The target is a methylated-DNA-[protein]-cysteine S-methyltransferase DNA binding domain-containing protein from Chloroflexota.

Target sequence: MSDSNRRRADHRHEQSAGSGKPPPLERRPLYERIYAVVRLIPRGQVATYGQIAEIVGGCTARMVGYAMAAAPDDVPWQRVVNAQGKVSPRANHWGAELQRQRLIEEGIEFDAEHRMDLARVRWSGPSREWLLEHGYPLEAGDLPPDHPPGWF

Starting minibinder sequence: HEEEEEEEEEEEGLTPSQRLMRALEKLFDAIFDLANQPGVSPEERKELKKMMLTILEMLQYLAKQQ

A model of the two together, with the target as the first chain:
């Protein structure tokens, strides 16, 4: 099955698979870019749907919620909560209870109204270096000079 | 004297893109509910989640056209 007529392109194929740069996250489907950010949330901390949407760019908090609903097991979807510091009521009762129990196991405390104290447990976001390395939007101060405001 | 026709025309106030986005969101919700029914196998749930991710990509495409 070897194909010797690809010898020229062939001598580049290991570079693309080996030590070359992998495809950047900015070229991946939206849900992969969301999951990559969510995987960064430390155990015992949370982010809101709006916070994740702002970090990823080009999506809404609702789209982040949809991505969490479809998340594979290796994504810590339980760490994404609404802006009131509550687990999402959108899931059926079983899904919301599972999320709450997982957060309790991580050390999150809920009050009698089922709210957490976001000021204590909200993740501050990825490092600036991580955002630069993976092509995510940066703070406005990192935009090129003359970049029109509000167009990205 | 009736305003009931105007209530149905509120749906017509949406662009075709917005109507499609609403339909896709409803479909996503239905698939999610199905995936969480008792007795759904892990393999079935995985396939239903693939459908949900496809819908999310469609929503992203439509949002970028806005």
């Amino acid at each position: 099955m070897s194909d010797s007529n690809r010898r020229r392109a062939d001598h580049r194929h290991e570079q693309s698979a080996g030590s070359g740069k992998p495809p950047p996250l900015e070229r991946r489907p939206l849900y992969e870019r969301i999951y990559a950010v969510v995987r960064l949330i430390p155990r015992g901390q949370v982010a809101t749907y709006g916070q994740i949407a702002e970090i990823v760019g080009g999506c809404t908090a609702r789209m982040v919620g949809y991505a969490m609903a479809a998340a594979p097991d290796d994504v810590p979807w339980q760490r994404v909560v609404n802006a009131q510091g509550k687990v999402s009521p959108r899931a059926n009762h079983w899904g919301a209870e599972l999320q709450r129990q997982r957060l309790i196991e991580e050390g999150i405390e809920f009050d009698a109204e089922h709210r957490m104290d976001l000021a204590r447990v909200r993740w501050s976001g990825p490092s600036r270096e991580w955002l630069l390395e993976h092509g995510y939007p940066l703070e406005a101060g990192d935009l090129p000079p003359d970049h029109p405001p509000g167009w990205f | 004297h009736e305003e009931e026709e105007e209530e149905e025309e509120e749906e017509e106030g949406l662009t075709p893109s917005q109507r499609l986005m609403r339909a896709l969101e409803k479909l996503f919700d239905a698939i999610f509910d199905l995936a969480n029914q008792p007795g759904v196998s892990p393999e079935e749930r995985k396939e239903l989640k693939k459908m949900m991710l496809t819908i999310l990509e469609m929503l992203q495409y439509l949002a970028k056209q806005q």

Every structure described here, and every gain, loss or lack of change, is computed rather than measured.

The first trial makes the swaps L56→M/Q60→H in helix 3 of the starting binder, and predicted affinity increases. Methionine keeps leucine's contacts with target M63, Y66 and A67 and adds L30 and Y31, while histidine touches target M63 as well as L30. Either swap could be responsible. This design becomes the template, the best so far, on which further swaps are made.

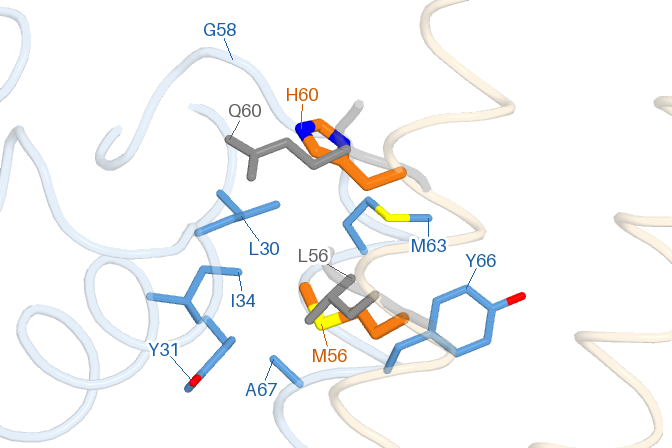
L56→M/Q60→H near target L30, Y31, M63, Y66 and A67, with old side chains gray, new ones orange and target residues blue. The close-ups each come from a single predicted structure, whose polar contacts are dashed; the description keeps to bonds found in a majority of the models.

With L53→V in helix 3, predicted affinity decreases sharply. Leucine spans target Y31 and A70, whereas valine reaches only Y31, and binder M56 loses target L30. The shorter, β-branched side chain probably fills this space poorly, and the template keeps leucine.

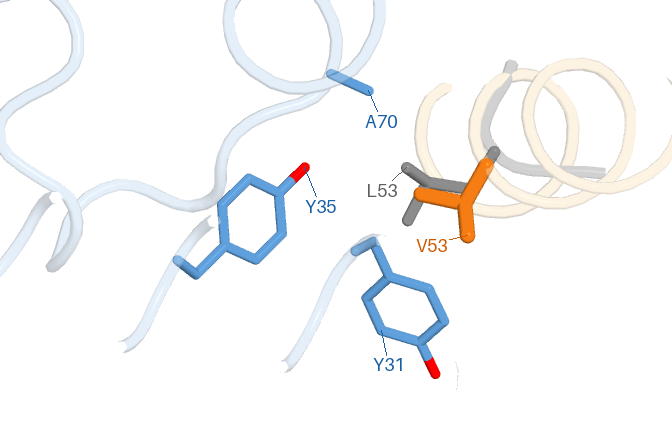
L53→V beside target Y31, Y35 and A70.

A63→W, near the end of helix 3, comes out ahead in the prediction. Alanine has no consistent partner, but tryptophan lies against target G58, C59, T60 and M63, and binder H60 gains a hydrogen bond to the target backbone at G58. The broad ring appears to extend the interface over unused surface. W63 joins the template.

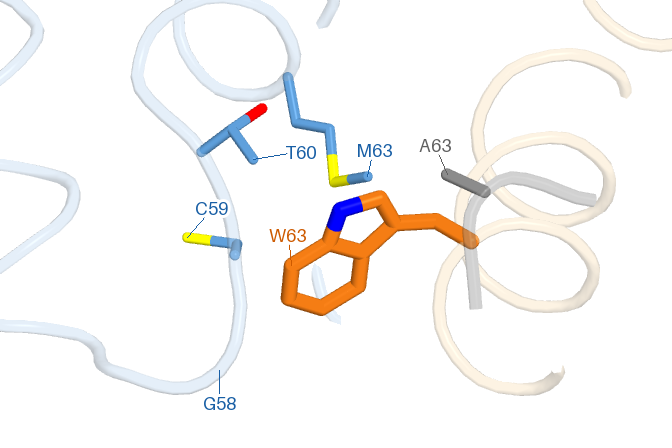
A63→W with target G58, C59, T60 and M63.

The next trial, F32→E in helix 2, falls far behind in the prediction. Phenylalanine rests against target A69 and R90, while the glutamate variant cannot be placed reliably on the target and is dropped. This spot seems to need a nonpolar group despite the nearby arginine.

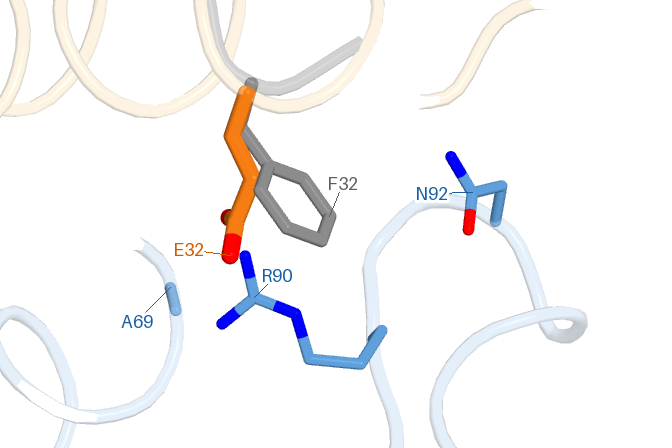
F32→E near target A69, R90 and N92, with the variant superposed on the earlier pose.

Predicted affinity decreases with R22→E/E25→L in helix 2. Binder position 22 has no lasting contact before or after. Binder E25 forms a salt bridge with target R62 and a hydrogen bond with target Y66, whereas leucine merely leans on Y66. Losing these polar interactions is the likely cost, and neither swap is kept.

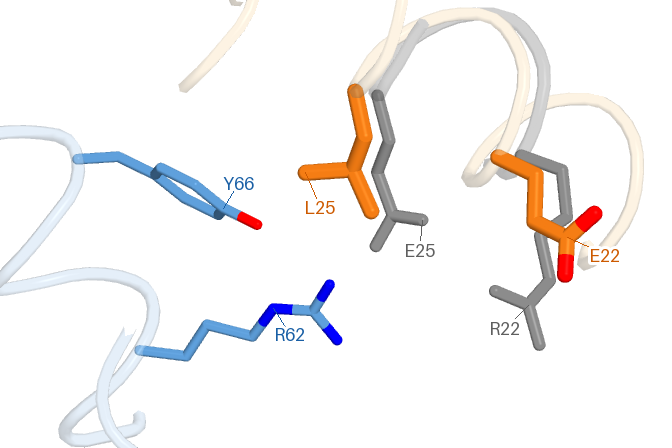
R22→E/E25→L with target R62 and Y66, the old binder superposed on the new pose.

Pairing the same swap differently, as R22→E/D33→A, leaves predicted affinity about level. Binder position 22 again stays clear of the target, and alanine removes only a glancing contact with target N92. This points to E25→L as the cause of the previous decrease, without isolating it. The template is unchanged.

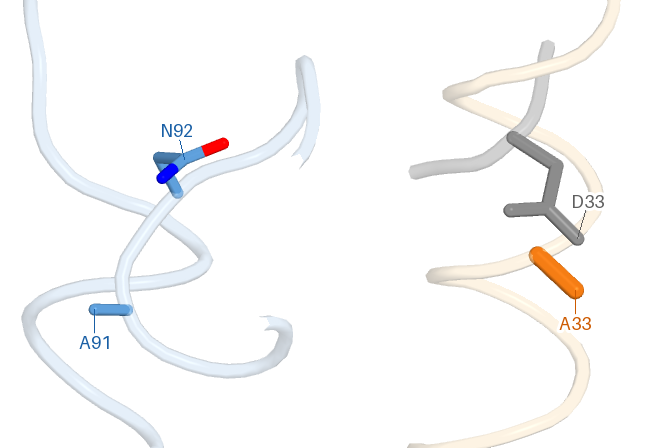
D33→A beside target A91 and N92.

M52→V/L53→W in helix 3 brings a large decrease in predicted affinity. Valine contacts target Y66 and A70 in place of A69 and A70. Tryptophan keeps target Y31, leaves A70, reaches P72 and hydrogen-bonds to Y35. The pose shifts, however: binder E25 settles against target R62 but loses its hydrogen bond to Y66, and binder H60 and W63 lose target M63 and C59, respectively. Accommodating the large ring may disturb the wider interface, though valine could also contribute. Both swaps are discarded.

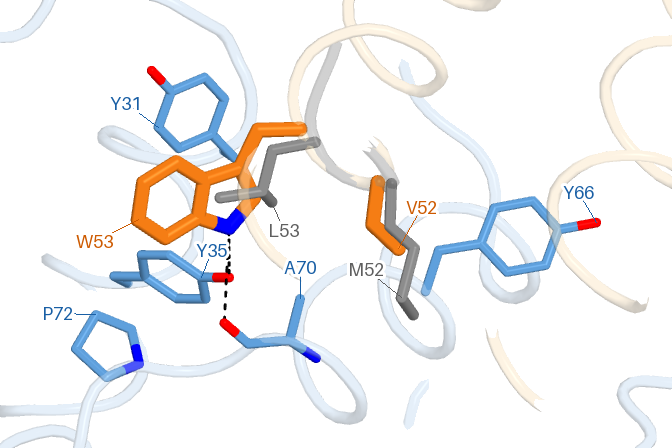
M52→V/L53→W with target Y31, Y35, Y66, A70 and P72, the old binder superposed on the new pose.

D33→V, alone in helix 2, makes little difference to predicted affinity and is not adopted. Like alanine, valine gives up the faint contact with target N92, suggesting that this aspartate contributes little.

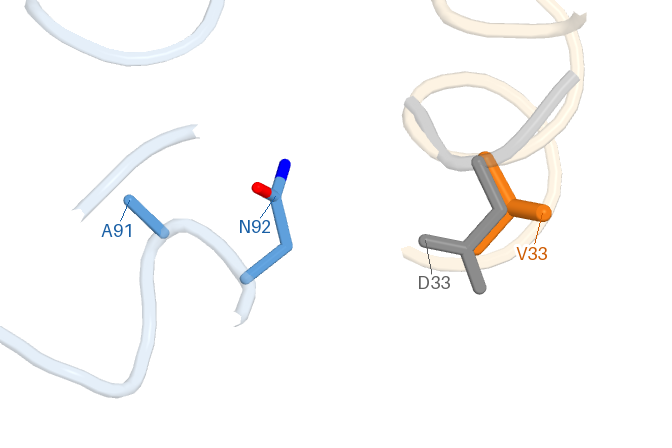
D33→V next to target A91 and N92.

The trial of F32→L/L59→E, spanning helices 2 and 3, comes out behind in the prediction. The new leucine holds target A69 but not R90. The glutamate stays against target Y66 and hydrogen-bonds to it, while binder E25 loses its own bond to that tyrosine. The cost may lie in the smaller nonpolar side chain, the added charge or both, and the template stands.

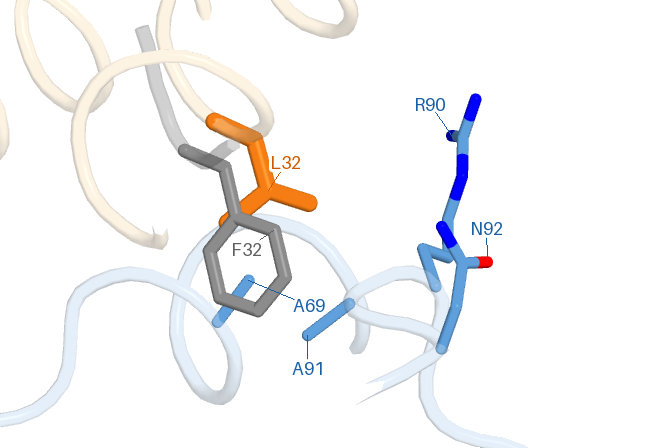
F32→L near target A69, R90, A91 and N92.

For S17→I/M56→L, predicted affinity increases. Binder position 17, in helix 2, has no persistent target contact as either residue. The restored leucine retains target M63, Y66 and A67 and gives up L30 and Y31. The contacts do not explain the gain, and neither swap can be credited alone. Both enter the template.

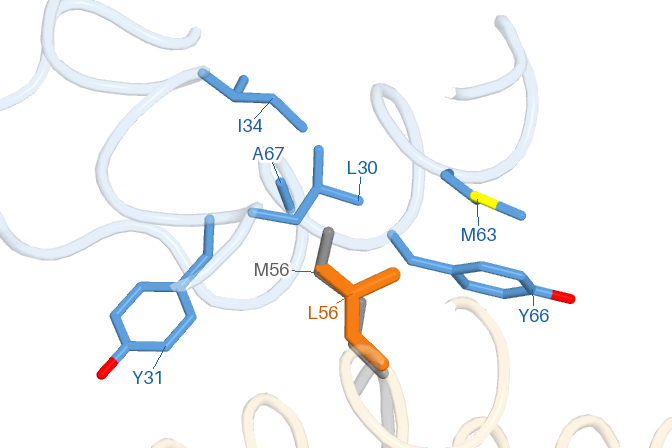
M56→L among target L30, Y31, M63, Y66 and A67.

Predicted affinity decreases steeply with F28→Y/K49→F. In the template, F28 of helix 2 sits against target Y66 and A69, while K49 of helix 3 lies along target A70 and hydrogen-bonds to the A71 backbone. The variant has no dependable modelled pose, so its contacts cannot be compared, and it is set aside.

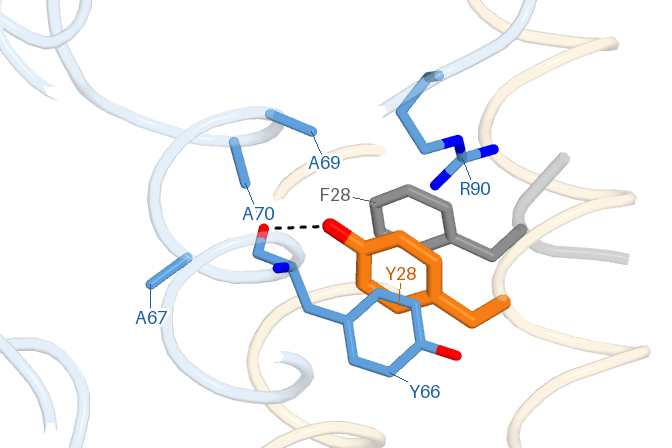
F28→Y with target Y66, A67, A69, A70 and R90.

D29→Q/F32→V in helix 2 comes out behind in the prediction and is not retained. Neutral glutamine loses the salt bridge to target R90, and the short valine no longer reaches target A69. Either loss could account for the decrease.

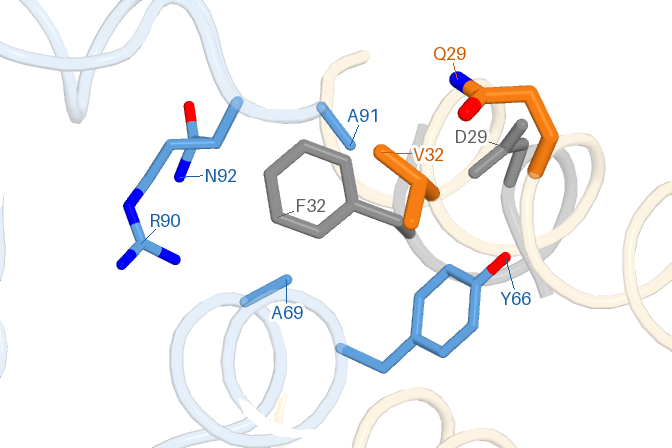
D29→Q/F32→V near target Y66, A69, R90 and N92.

F28→Y/K49→A lands far behind the template in the prediction. Tyrosine stays on target Y66 and hydrogen-bonds to its backbone, but leaves A69. Alanine only grazes target A70 and cannot make lysine's bond to the A71 backbone. A hydroxyl may be unwelcome at binder position 28, but both tyrosine variants also remove the lysine, so the causes remain entangled. Neither swap is carried forward.

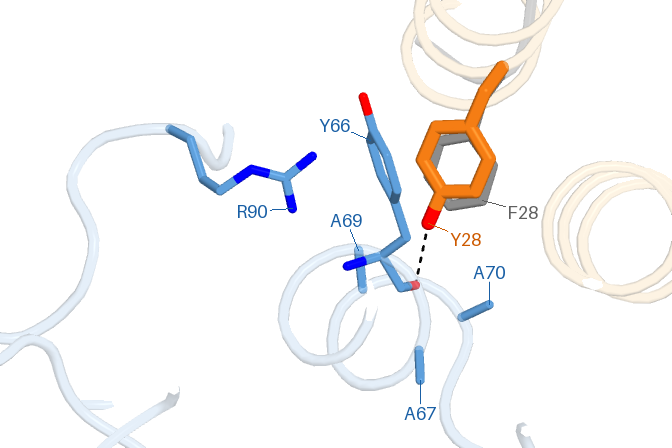
F28→Y beside target Y66, A69 and A70.

After W63→Y, predicted affinity is essentially unchanged. Tyrosine covers target G58, T60 and M63 and misses only C59, so a smaller aromatic ring seems sufficient for this patch. The template retains tryptophan.

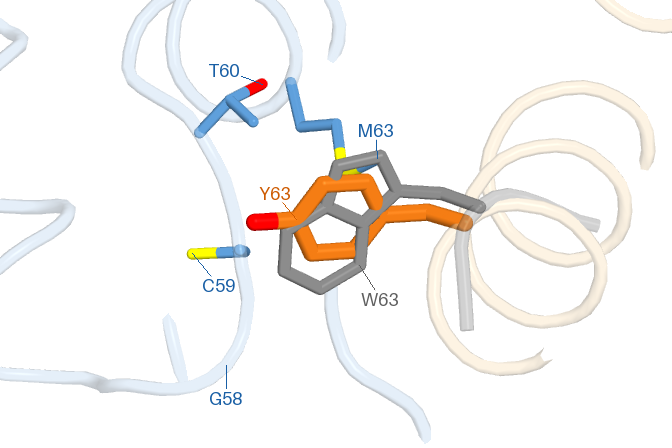
W63→Y with target G58, C59, T60 and M63.

The helix 3 pair L53→F/L59→H decreases predicted affinity greatly. Phenylalanine touches target Y31 but not A70, and histidine contacts target M63 instead of Y66. Binder M52 and L56 also lose target A69 and A67, respectively, and binder E57 loses its hydrogen bond to the target Y31 backbone. These scattered losses suggest that the helix seats less well, and the pair is dropped.

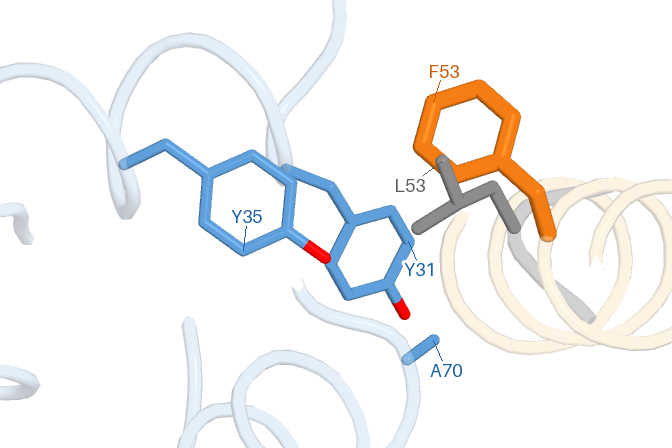
L53→F near target Y31, Y35 and A70.

E57→D/L59→I, also in helix 3, comes out roughly even in the prediction. Glutamate touches target P29, L30 and Y31 and hydrogen-bonds to the L30 and Y31 backbone, while the shorter aspartate keeps only a contact with Y31. Isoleucine leaves target Y66 and just brushes M63, and binder F32 gains target N92. The lost contacts may be dispensable or compensated. The template stays as it is.

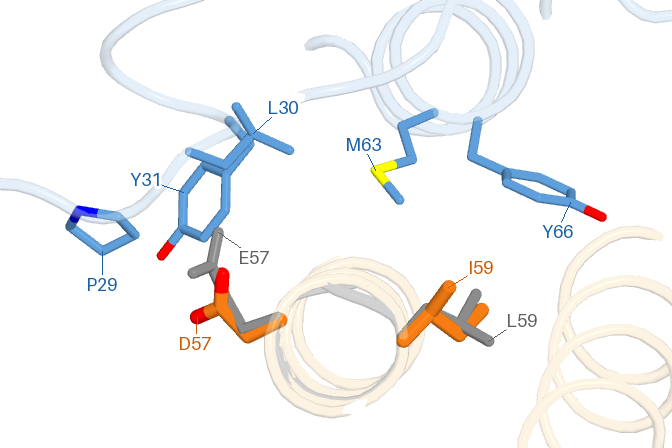
E57→D/L59→I with target P29, L30, Y31, M63 and Y66.

With L20→M/K50→R, in helices 2 and 3, predicted affinity holds about steady. Both swaps are conservative and neither position engages the target consistently before or after, which fits the neutral result. They are not kept.

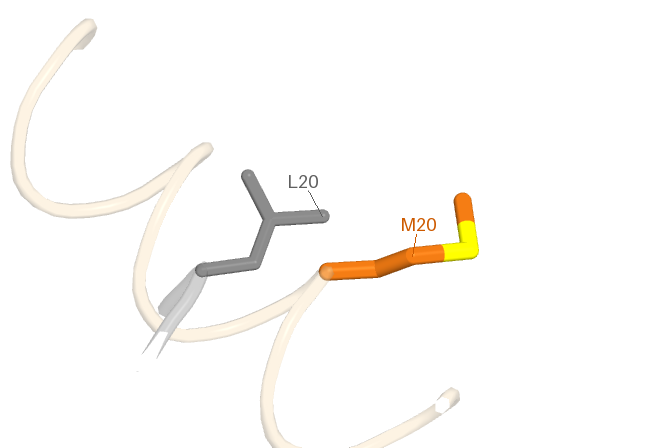
L20→M, with no target residue close enough to be drawn.

H60→F in helix 3 causes a large decrease in predicted affinity and is not adopted. Phenylalanine preserves the contacts with target L30 and M63, and binder L53 gains target Y35, but the hydrogen bond to the target G58 backbone disappears. Histidine's polar ring nitrogen therefore seems to supply something that a purely hydrocarbon ring cannot.

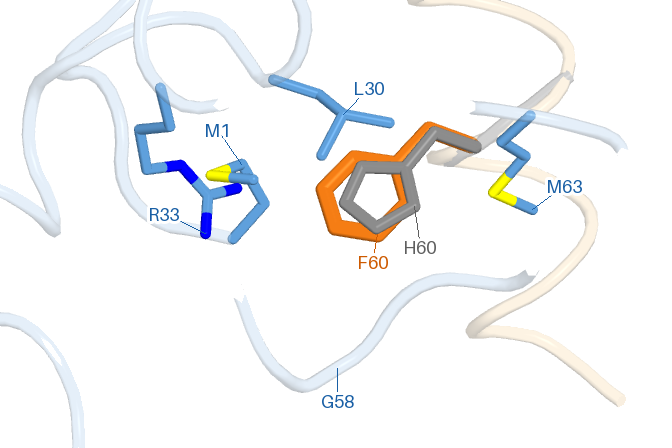
H60→F with target L30, R33, G58 and M63, the old binder superposed on the new pose.

The best design overall is the template from the tenth trial. It differs from the start by S17→I/Q60→H/A63→W, comes out far ahead of it in the prediction, and has a confidently modelled interface.

Final sequence: HEEEEEEEEEEEGLTPIQRLMRALEKLFDAIFDLANQPGVSPEERKELKKMMLTILEMLHYLWKQQ

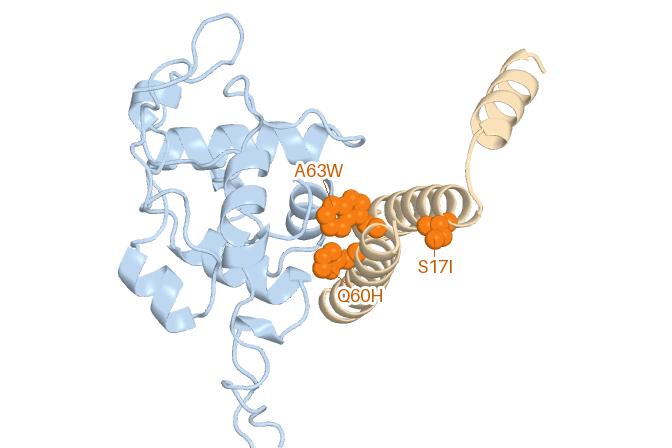
The final complex, with the target pale blue, the binder pale orange and side chains that differ from the start as orange spheres.

The predictions favor a binder whose helices 2 and 3 present a closely fitted nonpolar face to target Y31, M63, Y66, A67, A69 and A70. Binder F28, F32, M52, L53 and L56 supply it. The most direct evidence supports phenylalanine at 32 and leucine at 53, while methionine also appears workable at 56. An aromatic ring at binder position 63, tryptophan or tyrosine, extends this face onto the target loop from G58 to T60.

Around that face, the predictions favor matched polar groups, most clearly binder H60 for the target G58 backbone. Paired swaps also suggest keeping acidic binder residues at 25 and 29, opposite target R62 and R90, and lysine at 49 for the target A71 backbone. Binder positions 20, 22, 33, 50 and 57 appear more forgiving, and 59 tolerates isoleucine.

The binder changes to avoid are glutamate at 32, valine at 53 and phenylalanine at 60. On evidence from paired swaps only, the predictions also disfavor smaller nonpolar residues at 32, aromatic bulk at 53, tyrosine at 28, valine at 52 and polar residues at 59.